Shaping a minibinder for an acidic surface with nonpolar patches

This site mixes carboxylates, which are costly to pull away from water, with nonpolar side chains and exposed backbone, so a binder has to accommodate all of them at once. The target is a septum formation-related domain-containing protein from Microbacterium. All structures and binding effects here are computed, and none has been checked by experiment.

Target sequence: MILRTRTARTLLMGGALLAATSLAGCGQISSLLGGSQRDSETNEVTEAGTDSVFDIQVGDCMAEPTEDTVTDVEVVPCSEEHDYEFYYEYELDLGDDYATANAQIDDDASQKCYDAFTDFVGIPVEESASLTFSYYVPSLQSWGDGDRQIQCMVLEVDENNDIVPVTGTLKGSKR

Starting binder, 63 residues: MRVRRDEDGYVVLKDPDGELVTVRFSPEELERGRAVTFRPDKRYLVSYNKKTKRFYIFFIPER

Here is the predicted structure of the unmutated complex.
Amino acid sequence: MILRTRTARTLLMGGALLAATSLAGCGQISSLLGGSQRDSETNEVTEAGTDSVFDIQVGDCMAEPTEDTVTDVEVVPCSEEHDYEFYYEYELDLGDDYATANAQIDDDASQKCYDAFTDFVGIPVEESASLTFSYYVPSLQSWGDGDRQIQCMVLEVDENNDIVPVTGTLKGSKR
Amino acid sequence: MRVRRDEDGYVVLKDPDGELVTVRFSPEELERGRAVTFRPDKRYLVSYNKKTKRFYIFFIPER
């Protein structure tokens, strides 16, 4: 005697609407292996991740690097606590000889990052009560790979010259 | 790191290994900052903020 009961599965009346909710527009740019996520319209960082220092964009907020040679940076939404905000970038125009260019990089970068600070924050750095800037430069190795970029970073500091975490963009803050 | 001003307007810097390095700044360099190399060949941007009356010293990373 073969007992095989045919179980009629009760059809869910609401099942069709569930498929419509799966249309969420996942980020068009998926960062593999822990990279940041960005809004597809504004390009702003929406989820923290580790990005190549060569892939960060003006307006990005990040943690202080822990190494002298920076290859990766921890990028976070600017609405979260961060140490640096990347506010300006440009290409050096100091010729192609590294030794000659490197002798001039800091005078060039300090002047241009200083000027750009006023445009970004809304007051000159010497008028700020707690903000300052620094910058990232090419290494000999990255110069050999064609790197000519200066990346200017704004940060807040306390009376002991220690970085104070910031929440929110410093753009137009006049702080 | 610490910086102080002496009677001749020199700025005395203390490197990460505790050695004193004397650096002189023009008025323009004080405002926009000037890179200073310490041992072991690390570069720092050194600037002076007239409002806070403090020197700022921050490492200049390389890519």

Each design modifies the running best, initially the starting binder. Replacements are always in the binder, and the residues they touch are the target's.

The binder is first changed by arginine 43 to tyrosine and lysine 51 to alanine. The strand arginine pairs with Asp106 and hydrogen-bonds to Asn102, while the loop lysine touches Glu127 and Ala129. What follows is a predicted impairment of binding. No reliable pose emerges, though losing positive charge beside acidic residues is a plausible cause.

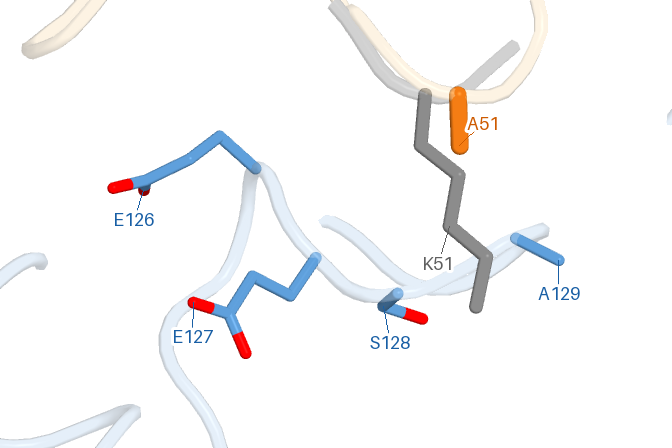
Lysine 51 to alanine near Glu127 and Ala129, with the old side chain gray, the new one orange and target residues blue. In every panel, a dashed line is a polar contact in that particular model; a bond that most other predictions lack is treated as absent in the text.

Lysine 14 to arginine alters a strand position with no lasting target contact. Predicted binding is on par with the running best. The arginine finds no partner either and is not kept.

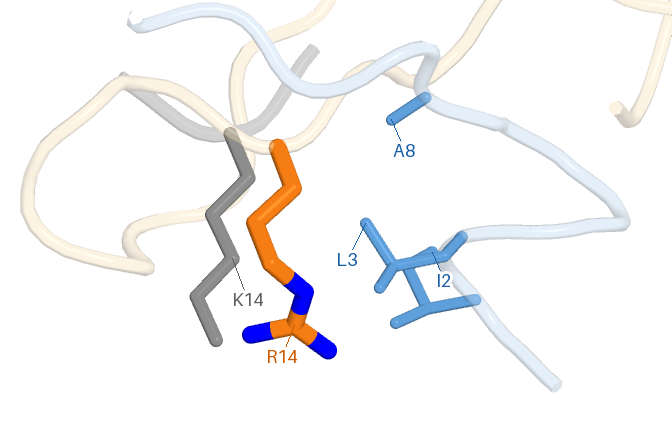
Lysine 14 to arginine with target Ile2, Leu3 and Ala8, the old binder superimposed on the new pose.

Isoleucine 60 to glutamate comes with glutamate 62 to aspartate, both in the C-terminal loop. The isoleucine lies against Tyr135 and Val137, and the glutamate's backbone bonds to Asp68 and Val70. The pair greatly weakens predicted binding. The pose is uncertain, but putting a charge on a nonpolar patch is probably costly.

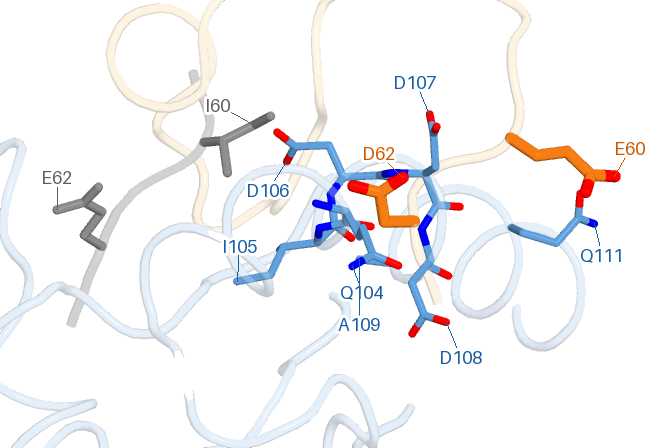
Isoleucine 60 to glutamate and glutamate 62 to aspartate, overlaid on the earlier pose, with target Gln104 to Ala109 and Gln111.

Next come arginine 32 to aspartate, arginine 54 to tryptophan and glutamate 62 to leucine. From the binder's helix, Arg32 pairs with Asp107 and touches Ser110, Gln111 and Tyr114. Strand residue Arg54 meets Glu159, and Glu62 holds its backbone bonds. The modelled result is impaired binding, with no dependable pose. Aspartate may repel Asp107, though any of the three could be responsible.

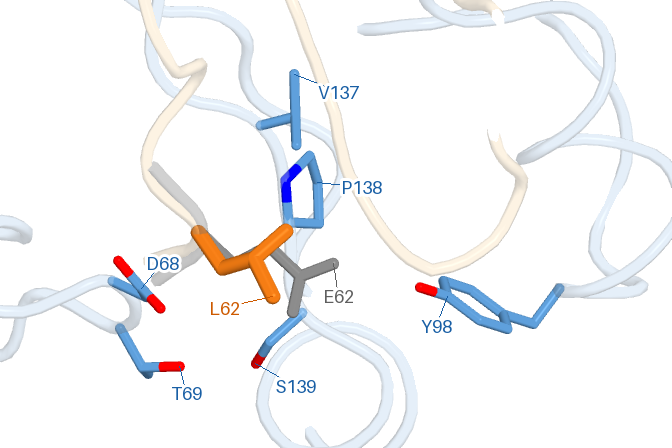
Glutamate 62 to leucine near target Asp68, Thr69 and Ser139.

Arginine 32 to phenylalanine, isoleucine 57 to threonine and isoleucine 60 to leucine alter the Asp107 partner, a strand residue whose backbone bonds to Asn161, and the Tyr135 contact. Predicted binding is worse than that of the running best. Without a settled pose, the cause stays open.

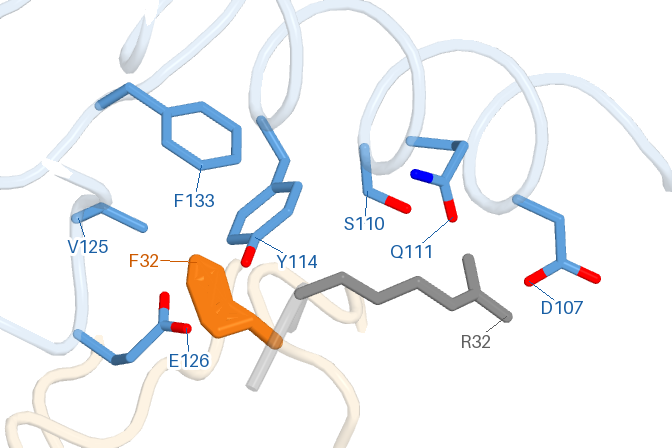
Arginine 32 to phenylalanine near target Asp107, Gln111 and Tyr114.

Alanine 35 to glycine and arginine 43 to glutamate replace two strand residues that touch Asp106. They sharply weaken computed binding, and the pose is unclear. Glutamate would probably turn attraction into repulsion, and glycine may loosen the strand.

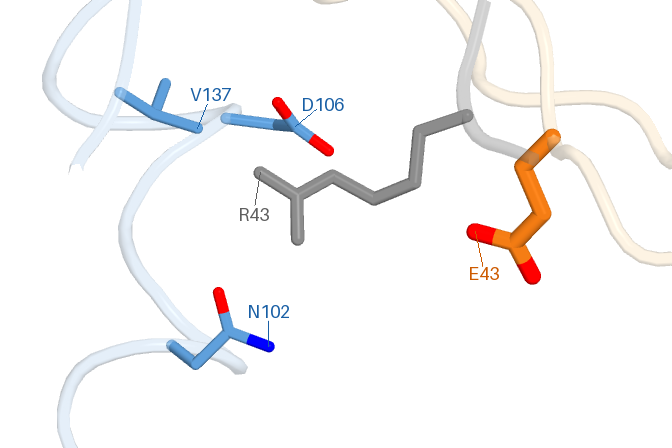
Arginine 43 to glutamate near target Asn102 and Asp106.

Arginine 43 to glutamate returns with isoleucine 57 to phenylalanine, changing the partners of Asp106 and Asn161. Severe impairment is predicted, again with no trustworthy pose. The shared charge reversal is the natural suspect, although it is not isolated.

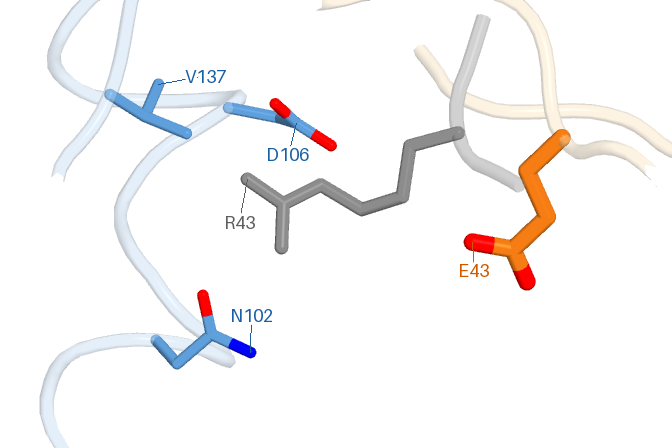
Arginine 43 to glutamate with target Asn102, Asp106 and Val137.

Arginine 43 to tryptophan and lysine 51 to asparagine replace the cations beside Asp106 and Glu127. Expected binding is far worse than that of the running best. The placement is unresolved, but neither newcomer can form a salt bridge, which may matter here.

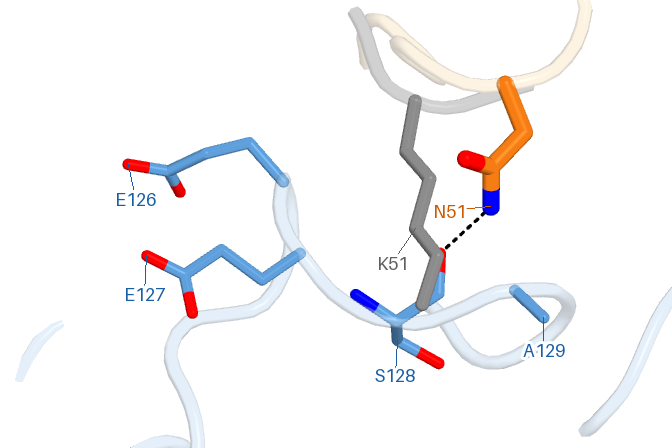
Lysine 51 to asparagine beside target Glu126 to Ala129.

Glutamate 62 to serine shortens the residue that touches Ser139 and bonds to Asp68 and Val70. It has essentially no predicted effect on binding and is not kept. Serine preserves those contacts, presumably because the bonds need only backbone.

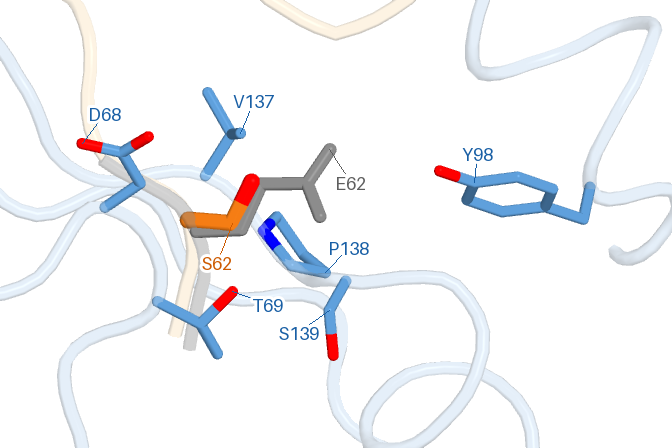
Glutamate 62 to serine near target Asp68, Thr69 and Ser139.

The binder is then changed by glutamate 28 to asparagine, tyrosine 56 to histidine and arginine 63 to serine. The helix glutamate has no stable contact, and the strand tyrosine touches Thr132 and Val157. The terminal arginine rests against Val53 and Phe54, pairs with Asp147 and bonds to nearby backbone. A large impairment is predicted, with no reliable pose. Losing the well-connected arginine is the likeliest explanation, though unproven.

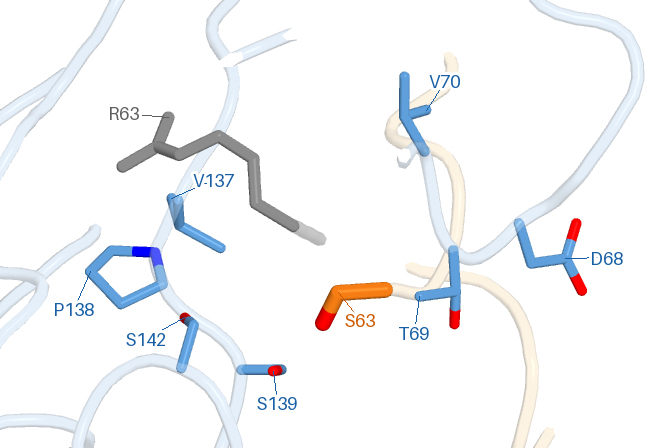
Arginine 63 to serine, overlaid on the earlier pose, near target Val70, Val137 and Ser142.

Isoleucine 57 to alanine and glutamate 62 to proline replace residues whose backbones bond to Asn161 and to Asp68 and Val70, respectively. Predicted binding is better than that of the running best, and both carry forward. The Asn161 and Val70 bonds persist, while the Asp68 bond goes, as proline has no amide hydrogen. Less bulk at 57 or a stiffer, less acidic tail could explain the gain.

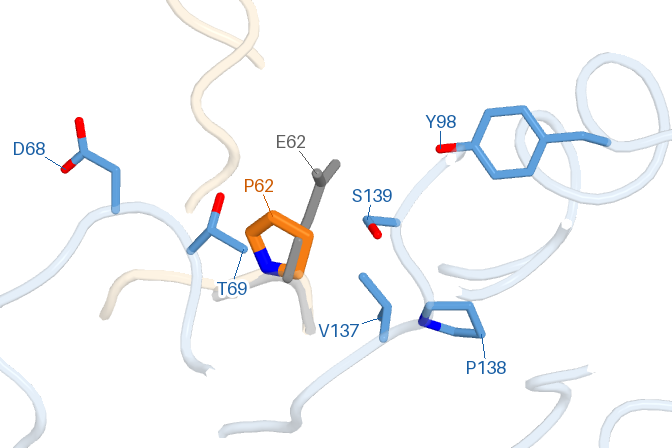
Glutamate 62 to proline near target Asp68, Thr69 and Ser139.

Serine 47 to arginine lengthens a strand residue that hydrogen-bonds to Thr132. It improves modelled binding and joins the running best. Arginine keeps that bond and reaches Val125 and Phe133, so it likely helps by covering nonpolar surface while bringing positive charge to an acidic target.

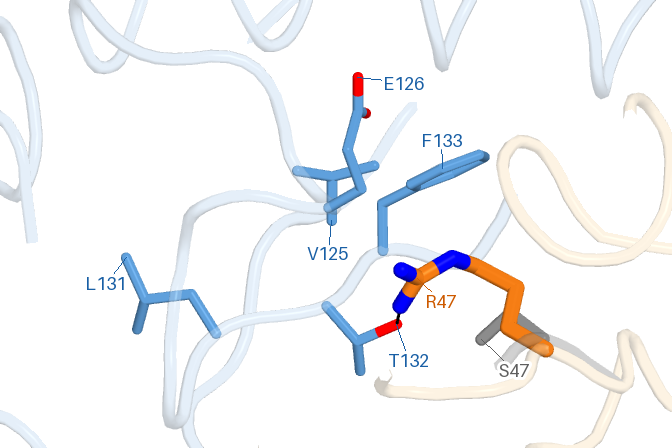
Serine 47 to arginine near target Val125, Thr132 and Phe133.

Arginine 43 to alanine accompanies phenylalanine 55 to isoleucine. The arginine engages Asn102 and Asp106, while the strand phenylalanine only grazes Asn161. The predicted consequence is impairment. Alanine hardly reaches Asp106 and isoleucine has no lasting partner, so the lost salt bridge probably matters most.

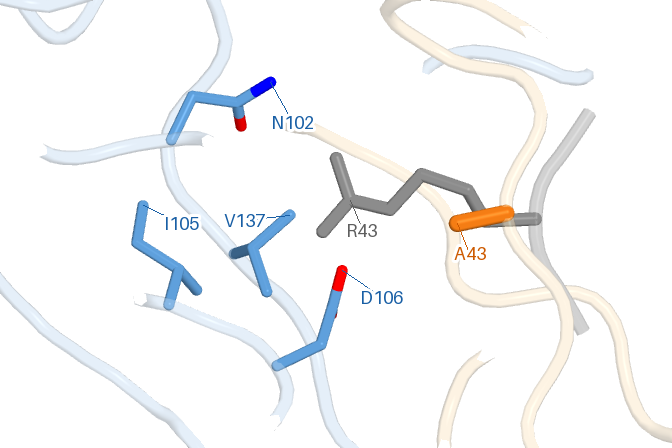
Arginine 43 to alanine near target Asn102 and Asp106.

Proline 62 to alanine removes the ring from the residue meeting Val70 and Ser139. Computed binding matches the running best, which stays unchanged. The Asp68 backbone bond returns while binder Arg63 loses some bonds, suggesting that proline itself is not essential.

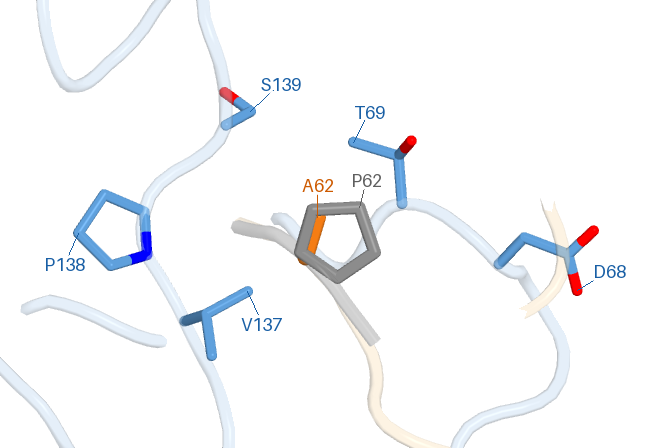
Proline 62 to alanine near target Asp68, Thr69 and Ser139.

Glutamate 31 to lysine, at a helix position near the like-charged Glu126, comes with proline 62 to glutamate beside Val70 and Ser139. Together they weaken predicted binding. Lysine touches Tyr114 and Glu126, and glutamate regains the Asp68 bond, but binder Asn49 and Arg54 lose contacts. Restoring an acid near Asp68 may cost more than the lysine offers.

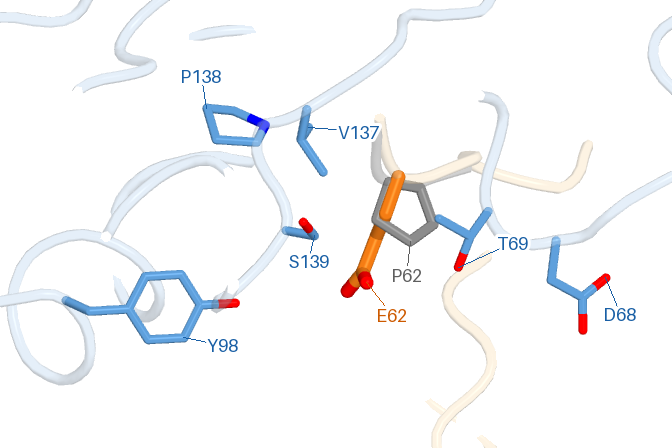
Proline 62 to glutamate near target Asp68, Thr69 and Ser139.

The binder is changed by phenylalanine 58 to alanine, trimming a strand residue that touches Thr132, Leu155, Val157, Asn161 and Ile163. What follows is a predicted enhancement, and it is kept. Alanine touches only Leu155, while binder Asn49 gains a bond to the Glu126 backbone. Perhaps the ring crowds the interface and its removal lets the strand settle.

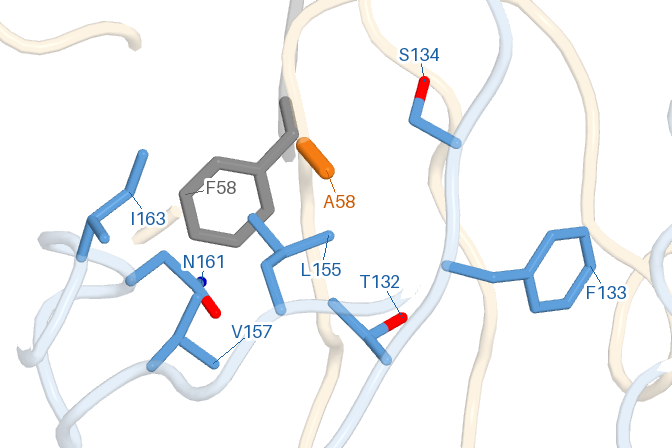
Phenylalanine 58 to alanine near target Thr132, Leu155 and Val157.

Now arginine 2 to lysine, arginine 32 to leucine and phenylalanine 59 to arginine arrive together. The old residues respectively brush Asn160, engage Asp107, Ser110, Gln111 and Tyr114, and touch Asp68 while bonding through backbone to Ser134. Predicted binding surpasses the running best, and all three carry forward. Lys2 remains peripheral, Leu32 keeps Gln111 and Tyr114 without the salt bridge, and Arg59 keeps the Ser134 bond. Leucine may suit the tyrosine's surface, but credit cannot be divided.

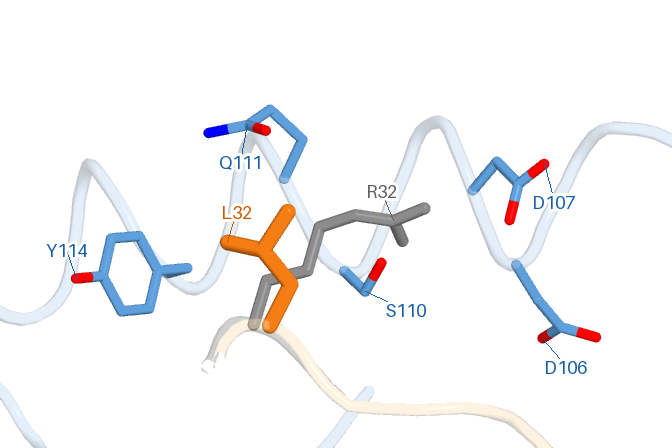
Arginine 32 to leucine near target Asp107, Gln111 and Tyr114.

Alanine 57 to asparagine changes a residue that touches Asn161 and bonds to it through backbone. It greatly weakens predicted binding. Those contacts survive, but binder Met1 loses its bonds to Asn160 and Asn161, and binder Arg47 its bond to Leu131. The polar amide may disturb this edge of the interface, though the local contacts do not explain so large a loss.

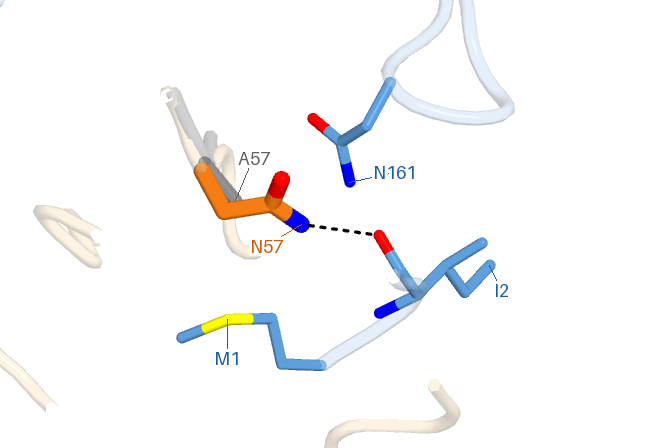
Alanine 57 to asparagine with target Met1, Ile2 and Asn161.

Lysine 51 to leucine, tyrosine 56 to glutamine and proline 62 to alanine replace a salt bridge to Glu127, contacts with Ala129 and Thr132, and a ring against Thr69 and Ser139. No net effect on binding is predicted, and none is kept. Leucine lies against Glu127 and Ser128, glutamine bonds to the Leu131 backbone, and alanine retains the Val70 bond, so gains may offset losses.

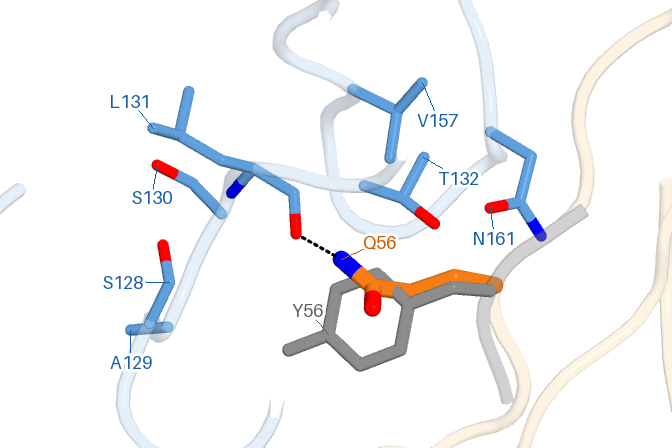
Tyrosine 56 to glutamine near target Ala129, Leu131 and Thr132.

The overall best carries Lys2, Leu32, Arg47, Ala57, Ala58, Arg59 and Pro62. It has a confidently modelled interface and is predicted to bind far better than the start.

Its sequence: MKVRRDEDGYVVLKDPDGELVTVRFSPEELELGRAVTFRPDKRYLVRYNKKTKRFYAARIPPR

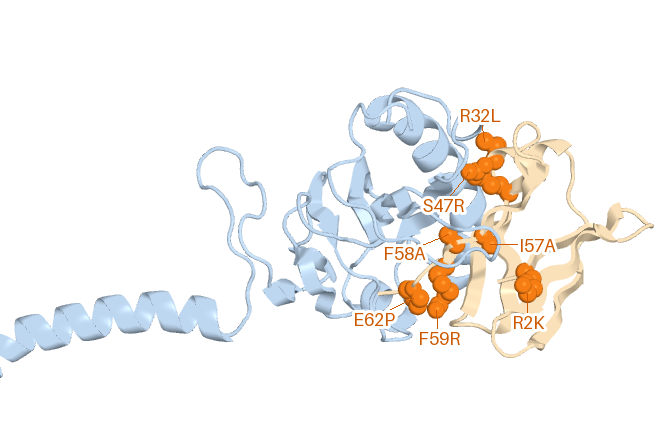
The final complex, with the target pale blue, the binder pale orange and side chains that differ from the start as orange spheres.

The predictions favor a binder whose last strand and tail, positions 57 to 63, bond through backbone to target Asn161, Ser134, Val137 and Val70. The clearest side-chain preferences are arginine at 47, reaching toward Val125 and Thr132, and alanine at 57 and 58. With less direct evidence, they favor Arg43 against Asp106, Arg63 by Asp147, and nonpolar Leu32 on Tyr114 and Ile60 on Tyr135. Position 62 accepts proline or alanine, and the salt bridge from 51 looks dispensable. They disfavor asparagine at 57 and phenylalanine at 58 and, judging from combined replacements, acids at 32, 43 or 60.